Target, profilin-1 from *Osmerus*: MSGWDGWLSNLMGDENNGLQEGAIVGHTPGQESVWVASPVGTLGKITVAEIKMLVGKDRSPLFSGALTVGGVKCTTLRDALLSEDVKTLDLKTKVYDGQPDTFGISIAKTPMALIICKGQKDTHGGVLNKRVSELAEKLQKAGY
Starting binder, a nanobody: EVQLVESGGGLVQAGGSLRLSCVASGIDLSNHLTAWYRQPPGNERDWVATILGGIPAYADSVKGRFTVSRDNAKNTLYLQMNSLEPEDTATYYCWDFKEDIWGQGTLVTVSS

Predicted structure:
């Protein structure tokens, strides 16, 4: 275990909190990568290109329909990721053939990391946002 | 009994290098978030570098000059300090997040 597994466990909490998966990824230019992710799901498949788009200064791609997270197309619900105060991004997955459900995704940004969680069907977006924000605060205080 | 013991401090000219060590006993540092802090004379303790799972983080003032690493087999945290400046003069401490324990510190003095 890498030590990051414990931080992922803190993000995910117990099985009854409405989350299906989580991840912590690095966004430092030239060193973008998934540090830890849930073993099942799509967040472990997040690419360098997706990380660059999420943290890029030009926010227009997030609203043009080009955004994917782990290869899954998403609609942006609220973008405050680069805000000095809020530092979060709330998304919803799009419907595709064979997957009629949509799932919330919330992302919080620290100087080095993105903390990401994906909700189960019908999990309230406020729950997701709170989970990533709280862990991001702890991780940033530890120097990430 | 859990202990962290720093060593490797000393007097060095500006532009020089030092390597600090922090040896742990009574705990296994594997999978622990561990960090280096420093306390300049008459000042508060400042964060320098953290390492977890092979991923280091650095304060802006030391990026590109300092390298944190850990040798789990030796239960030892390292800080390689290059291109030292007089402003790096401080007592350097190692810290373990999980146990919330500090070492005794090792003094680094950088002369101009």
């Amino acid at each position: 275990m890498s030590g990051w597994d414990g931080w992922l466990s803190n993000l995910m909490g117990d099985e009854n909190n409405g989350l299906q998966e989580g991840a912590i990824v690095g966004h430092t230019p030239g060193q973008e990568s998934v540090w830890v992710a849930s073993p099942v799901g799509t967040l472990g498949k997040i690419t360098v290109a997706e990380i660059k788009m999420l943290v890029g200064k030009d926010r227009s791609p997030l609203f043009s329909g080009a955004l994917t997270v782990g290869g899954v197309k998403c609609t942006t619900l609220r973008d405050a990721l680069l805000s000095e105060d809020v530092k979060t991004l709330d998304l919803k997955t799009k419907v595709y053939d064979g997957q009629p459900d949509t799932f919330g995704i919330s992302i919080a940004k620290t100087p080095m990391a993105l903390i990401i969680c994906k909700g189960q069907k019908d999990t309230h977006g406020g729950v997701l946002n709170k989970r990533v924000s709280e862990l991001a605060e702890k991780l940033q205080k530890a120097g990430y | 009994e859990v202990q962290l013991v720093e060593s490797g401090g000393g007097l060095v000219q500006a532009g020089g290098s030092l390597r600090l060590s922090c040896v742990a006993s009574g705990i296994d540092l594997s999978n622990h978030l561990t960090a280096w802090y420093r306390q300049p004379p008459g000042n508060e303790r400042d964060w320098v570098a953290t390492i977890l799972g092979g991923i280091p983080a650095y304060a802006d003032s030391v990026k590109g000059r300092f390298t944190v690493s850990r040798d789990n087999a030796k239960n030892t945290l390292y800080l390689q300090m290059n291109s030292l400046e007089p402003e790096d003069t401080a007592t350097y401490y190692c810290w373990d997040f999980k146990e919330d324990i500090w070492g005794q510190g090792t003094l680094v003095t950088v002369s101009s």

All structures and binding outcomes described here are computed predictions; none has been measured.

### S30I, G53D and F97Y

Predicted binding of the binder after S30I, G53D and F97Y is better than that of the starting design. Residues are counted sequentially along each chain, not by an antibody scheme. In CDR1, residue 30 has no steady target contact as either Ser or Ile. In CDR2, Gly53 only grazes the target's Ser2 and Trp4, whereas Asp53 rests firmly against both. In CDR3, Phe97 lies at the margin of the target's Trp7, and Tyr97 makes a fuller contact with it. Elsewhere, the side chain of binder Asn31 gains a hydrogen bond to the backbone of Gly3 and Leu33 reaches Tyr144, while Leu52 loses Trp7. The added contacts at 53 and 97 probably help, but the three edits cannot be separated. All three are carried forward, and this variant becomes the working design.

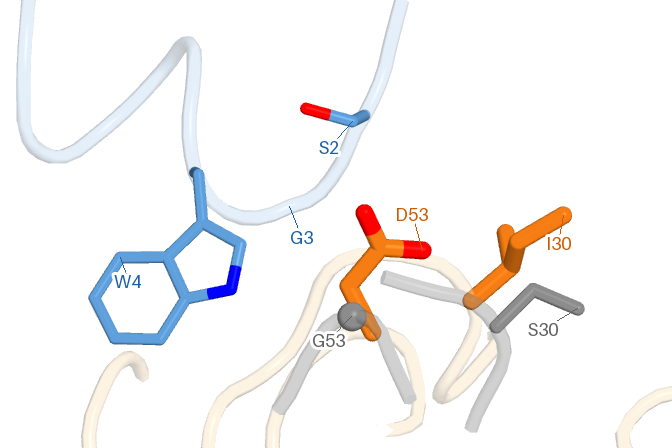
Close-up of S30I and G53D, with the old side chains in gray, the new ones in orange and the target's Ser2, Gly3 and Trp4 in blue. Each close-up shows one of several predicted models, with close polar atoms joined by dashes; the text counts only contacts that most of the models share.

### N31G, I55L and Y97H

Computed against the working design, N31G, I55L and Y97H together are negative for binding. Asn31, in CDR1, lies against Ser2 and Gly3 of the target and bonds through its side chain to the backbone of Gly3. Gly31 has no side chain to do either and merely brushes Gly3. In CDR2, Leu55 keeps every contact of Ile55, with Trp4, Trp35 and Tyr144, and His97 in CDR3 still touches Trp7. The loss at position 31 is the clearest change and may account for the decline, though the other two edits could contribute. The variant is set aside.

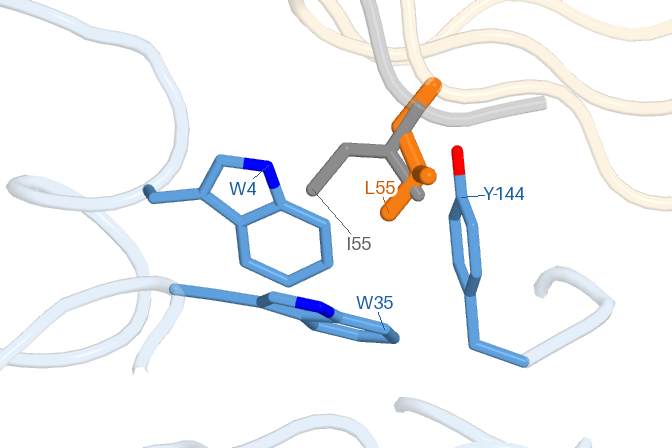
Close-up of I55L beside the target's Trp4, Trp35 and Tyr144.

### L33I, I51K and I55T

If L33I, I51K and I55T are introduced into the binder, binding to the target is predicted to weaken greatly. In the working design, Leu33 of CDR1 sits among Trp7, Ala142 and Tyr144 of the target. In CDR2, Ile51 skirts Tyr144, and Ile55 lies against Trp4, Trp35 and Tyr144. With the edits in place, the prediction settles on no reliable arrangement of the complex, so there are no new contacts to compare. A plausible reason is that a charged Lys and a polar Thr replace greasy side chains near aromatic residues. The share of each edit is unknown, and the working design stands.

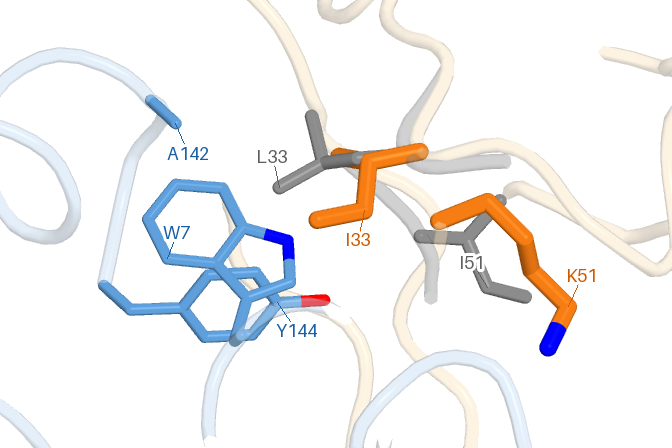
Close-up of L33I and I51K, laid onto the earlier design's pose, near the target's Trp7, Ala142 and Tyr144.

### D28S

If the binder undergoes D28S, its complex with the target is predicted to form more readily. Residue 28 is in CDR1, outside the contact surface: neither Asp28 nor Ser28 has a steady target contact. The edit removes a negative charge and leaves a small polar side chain. The contacts do not explain the gain. Because the edit is made alone, however, the predicted benefit belongs to it, and Ser28 joins the working design.

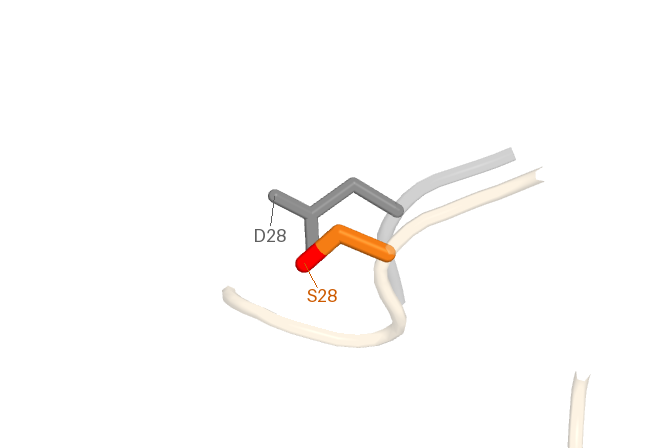
Close-up of D28S, with no target residue close enough to be drawn.

### T50V and D53L

The computed verdict on T50V with D53L is strongly reduced binding. Both positions are in CDR2. Thr50 touches Tyr144 of the target and uses its side chain to hydrogen-bond the backbone of Ala142; Asp53 rests on Trp4. For the variant, no dependable pose emerges. Val is close to Thr in size but has no hydroxyl, so it cannot replace that hydrogen bond, which may be part of the problem. Leu53 also exchanges a charged side chain for a greasy one, and the pair cannot be disentangled. Thr50 and Asp53 are both kept.

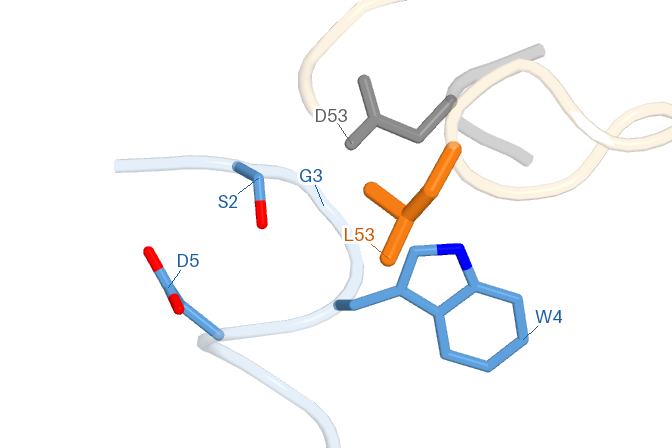
Close-up of D53L, laid onto the earlier design's pose, near the target's Ser2, Gly3, Trp4 and Asp5.

### L33V, L52E and I55V

In the presence of L33V, L52E and I55V, predicted binding to the target appears greatly diminished. Leu33 fills the space beside Trp7, Ala142 and Tyr144. Leu52, in CDR2, covers Gly3, Trp4 and Tyr144, and its backbone hydrogen-bonds to Trp4 and Tyr144. Ile55 leans on Trp4 and Trp35. The variant again yields no trustworthy pose. The likeliest single burden is Glu52, which would bring a negative charge into a largely greasy, aromatic setting, but the two shortened side chains may matter as well. The working design is unchanged.

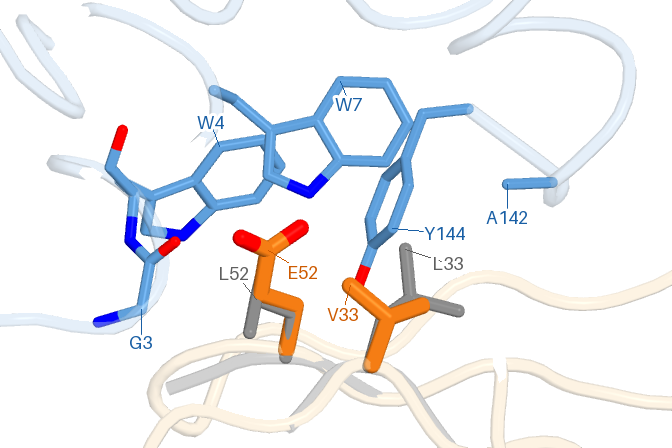
Close-up of L33V and L52E, laid onto the earlier design's pose, near the target's Gly3, Trp4, Trp7, Ala142 and Tyr144.

### L33E, T50Q and D53N

Predicted binding of the binder after L33E, T50Q and D53N is far worse than that of the working design. The edits alter Leu33 at Trp7, Ala142 and Tyr144; Thr50, with its side-chain hydrogen bond to the backbone of Ala142; and Asp53 on Trp4. No arrangement of this variant is predicted with confidence. Glu33 would set a charge where Leu offers a greasy surface, a probable liability. Gln50 is also longer than Thr, and Asn53 lacks the charge of Asp, so the blame remains shared. None of the three is retained.

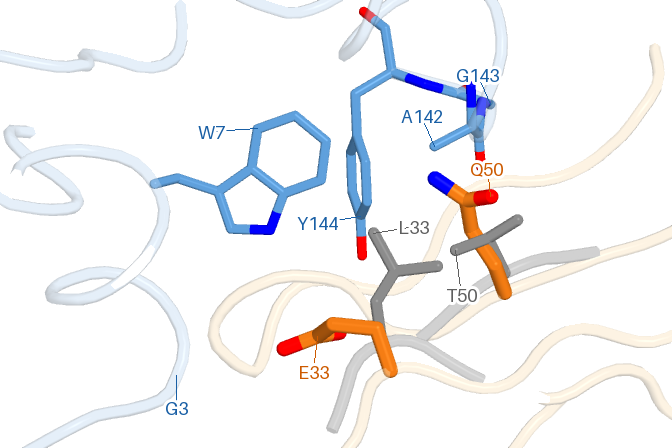
Close-up of L33E and T50Q, laid onto the earlier design's pose, near the target's Gly3, Trp7, Ala142, Gly143 and Tyr144.

### D53G and Y97A

Computed against the working design, D53G with Y97A is strongly negative for binding. Asp53 sits on Trp4, and Tyr97 on Trp7. Gly53 barely reaches Trp4, and Ala97 has no steady target contact. Asn31 also loses both its packing on Gly3 and its hydrogen bond to that residue's backbone, while Leu52 picks up Trp7. That one gain does not offset the losses. Two side chains that touch Trp residues have been cut back together, which plausibly explains the size of the drop without showing which matters more. Asp53 and Tyr97 stay.

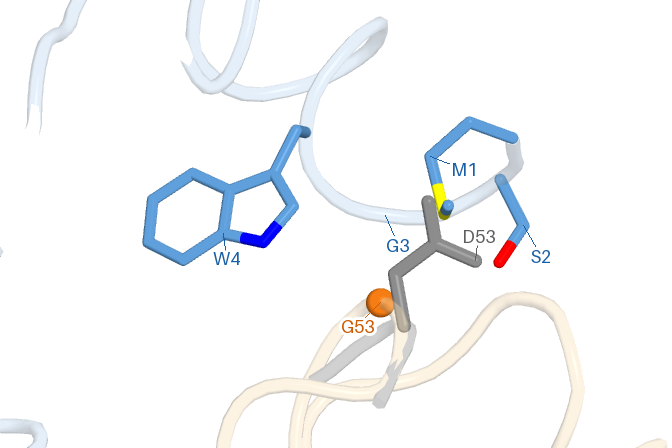
Close-up of D53G near the target's Met1, Ser2, Gly3 and Trp4.

### L52F

If L52F is introduced into the binder, binding to the target is predicted to weaken greatly. Leu52 packs against Gly3, Trp4 and Tyr144, with backbone hydrogen bonds to Trp4 and Tyr144. Phe52 keeps the packing and adds Trp7, but its backbone bond to Trp4 is gone, as is the side-chain bond from Asn31 to the backbone of Gly3. The larger aromatic ring may gain surface at the cost of the fit around it. As a single edit, this shows that Phe is a poor predicted substitute for Leu here, and Leu52 remains.

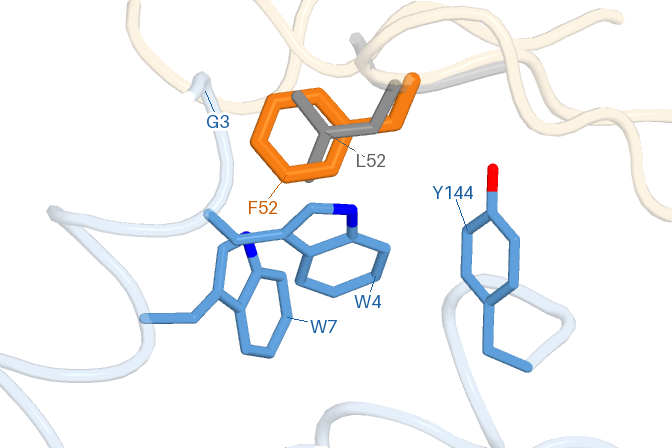
Close-up of L52F near the target's Gly3, Trp4, Trp7 and Tyr144.

### G54D and K98N

If the binder undergoes G54D and K98N, its complex with the target is predicted to form more readily. Neither position, 54 in CDR2 or 98 in CDR3, has a steady target contact before or after. The differences appear at their neighbors: the side chain of Asp53 now hydrogen-bonds to the backbones of Gly3 and Trp4, and Leu52 regains Trp7. Together the edits add a negative charge and remove a positive one, which could act at a distance, but the contacts do not establish this. Nor can the benefit be divided between them. Both enter the working design.

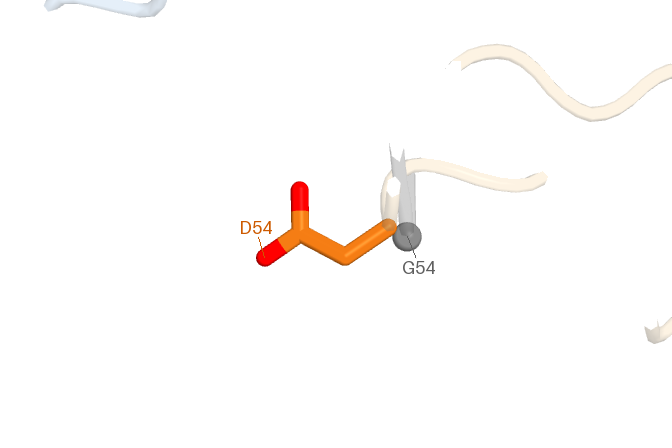
Close-up of G54D, with no target residue close enough to be drawn.

### L29I

The computed verdict on L29I is essentially unchanged binding. Residue 29 is in CDR1 and has no steady target contact as Leu or Ile, two greasy side chains of equal size. The one recorded difference is at Asn31, whose side chain no longer bonds to the backbone of Gly3. Since predicted binding holds without it, that hydrogen bond is probably not decisive by itself. The edit brings no clear advantage, and Leu29 is kept.

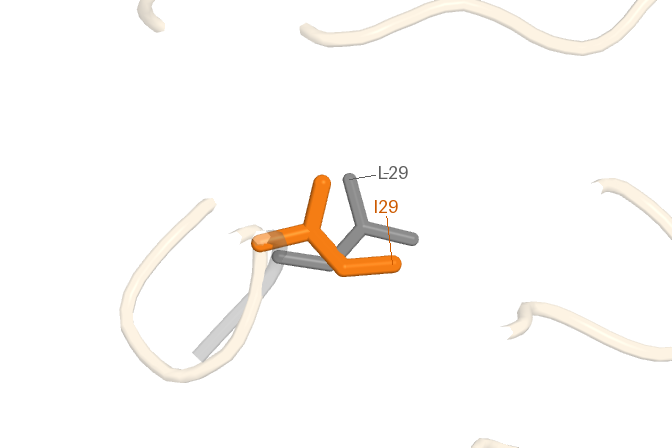
Close-up of L29I, with no target residue close enough to be drawn.

### Y97T

In the presence of Y97T, predicted binding to the target appears diminished. Tyr97 reaches from CDR3 onto the target's Trp7; Thr97 makes no steady target contact. The effect spreads, with Leu33 losing Tyr144 and Leu52 losing both Trp7 and Tyr144. Thr is smaller and has no aromatic ring, so it likely cannot cover Trp7 as Tyr does. Here the edit stands alone, and the loss can be assigned to position 97. Tyr97 is retained.

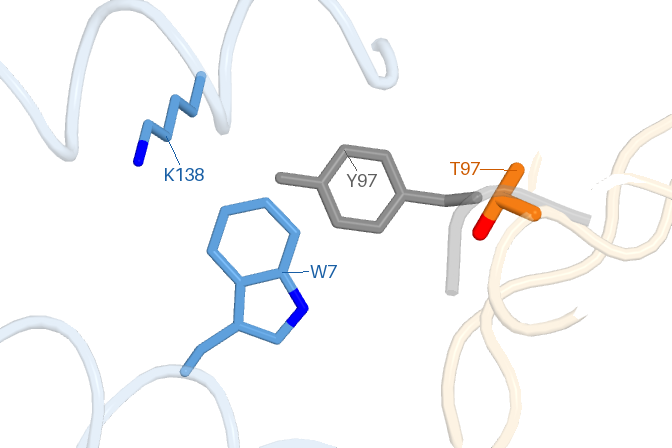
Close-up of Y97T near the target's Trp7 and Lys138.

### A57I

Predicted binding of the binder after A57I is far worse than that of the working design. Ala57, near the end of CDR2, touches Met112 and Tyr144 of the target. Ile57 keeps both contacts and adds Gly143, so the contacts alone would not foretell the drop. One possible reason is size: the bulkier side chain may crowd a spot that suits a small one. Ala57 stays in the working design.

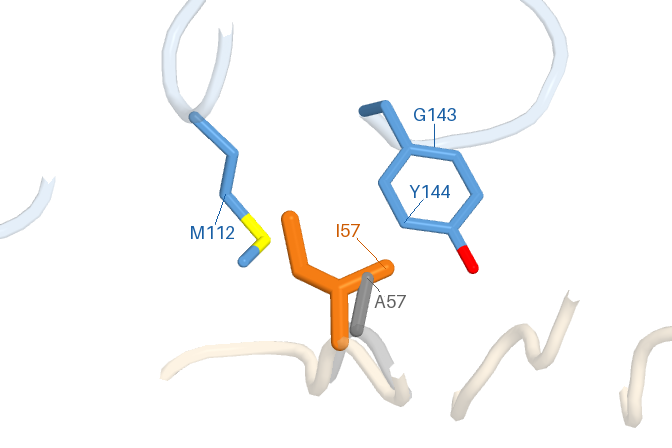
Close-up of A57I near the target's Met112, Gly143 and Tyr144.

### P56N

Computed against the working design, P56N is flat for binding. Pro56, in CDR2, lies at the fringe of Met112 and Tyr144, and Asn56 touches the same two residues just as lightly. A position with so little contact may well tolerate a change from a greasy to a polar side chain. The working design keeps Pro56.

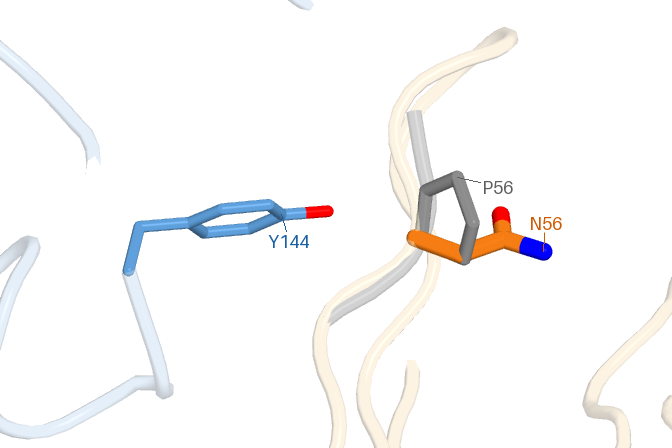
Close-up of P56N near the target's Tyr144.

### N31D, P56F and Y97F

If N31D, P56F and Y97F are introduced into the binder, binding to the target is predicted to weaken. The side chain of Asn31 hydrogen-bonds to the backbones of Met1 and Gly3 and packs on Ser2 and Gly3. Asp31 keeps only its contacts with Gly3. Phe56 remains at the fringe of Met112 and Tyr144, and Phe97 still covers Trp7 without the hydroxyl of Tyr. The visible losses are at position 31, which may explain part of the decline, but no edit can be singled out. All three are dropped.

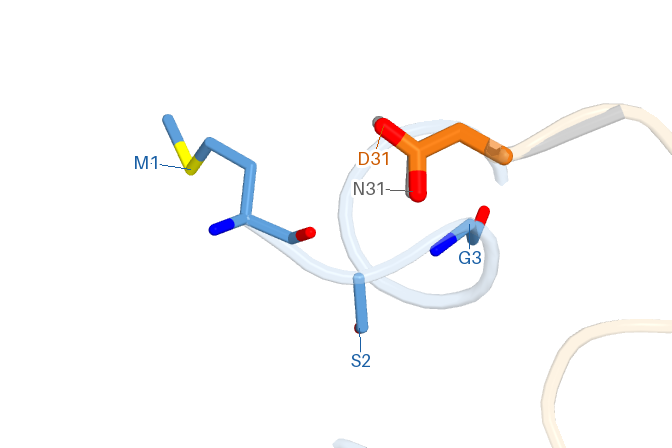
Close-up of N31D near the target's Met1, Ser2 and Gly3.

### L33Q

If the binder undergoes L33Q, its complex with the target is predicted to form far less readily. Leu33 packs on Trp7, Ala142 and Tyr144. Gln33 gives up that packing for a side-chain hydrogen bond to Trp7, and the whole binder shifts in the predicted pose. Asn31 loses Ser2 and its bond to the backbone of Gly3, and Leu52 loses Trp7. A polar side chain probably fits this greasy site poorly, and one hydrogen bond does not make up for it. The edit is made alone, so the loss belongs to it, and Leu33 is kept.

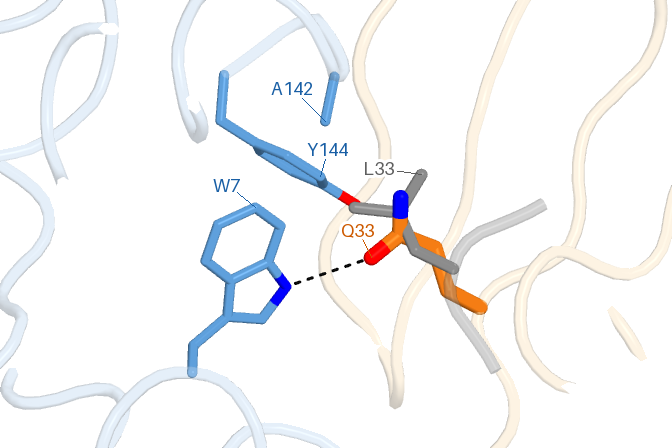
Close-up of L33Q near the target's Trp7, Ala142 and Tyr144.

### The final design

The best design overall is the working design that carries D28S, S30I, G53D, G54D, F97Y and K98N. Its predicted binding is far better than that of the starting design, and its interface is predicted with confidence.

Final binder: EVQLVESGGGLVQAGGSLRLSCVASGISLINHLTAWYRQPPGNERDWVATILDDIPAYADSVKGRFTVSRDNAKNTLYLQMNSLEPEDTATYYCWDYNEDIWGQGTLVTVSS

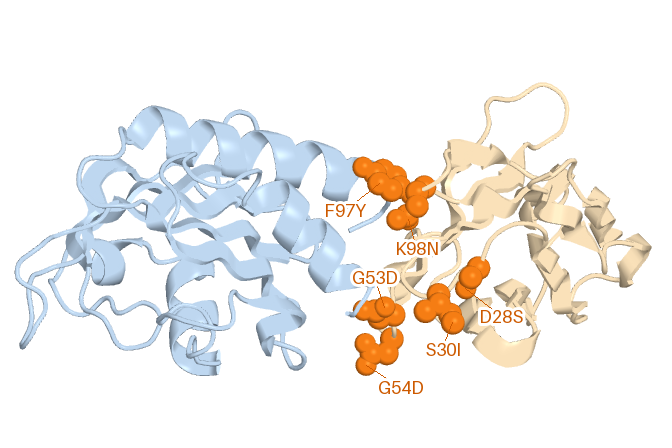
The whole final complex, with the target in pale blue, the binder in pale orange and the side chains that differ from the start as orange spheres.

### What this target wants from a binder

The predictions favor a greasy, closely fitted center that faces Trp4, Trp7, Trp35 and Tyr144 of profilin-1, with polar side chains reaching backbone groups around it.

Leu33 and Leu52 carry that center. Gln at 33 and Phe at 52 are each strongly unfavorable alone, and charged residues at either position appear only in failed combinations. Ala57 should stay small, since Ile alone is costly. Position 97 calls for an aromatic side chain over Trp7: Thr alone weakens predicted binding, while the preference for Tyr over Phe or His rests on grouped edits.

The evidence is softer elsewhere. Asn31, Thr50 and Asp53 offer side-chain hydrogen bonds to the target's backbone, and their replacements fare badly, but always in company. Ile55 also looks worth keeping, on the same grouped evidence. Trp47, a framework residue resting on Gly143, is never varied.

Positions without direct contact still deserve attention. D28S helps alone, and G54D with K98N helps as a pair, for reasons the contacts leave open. L29I and P56N change little. What the predictions advise against is polarity at 33, added bulk at 52 or 57, and loss of the aromatic ring at 97.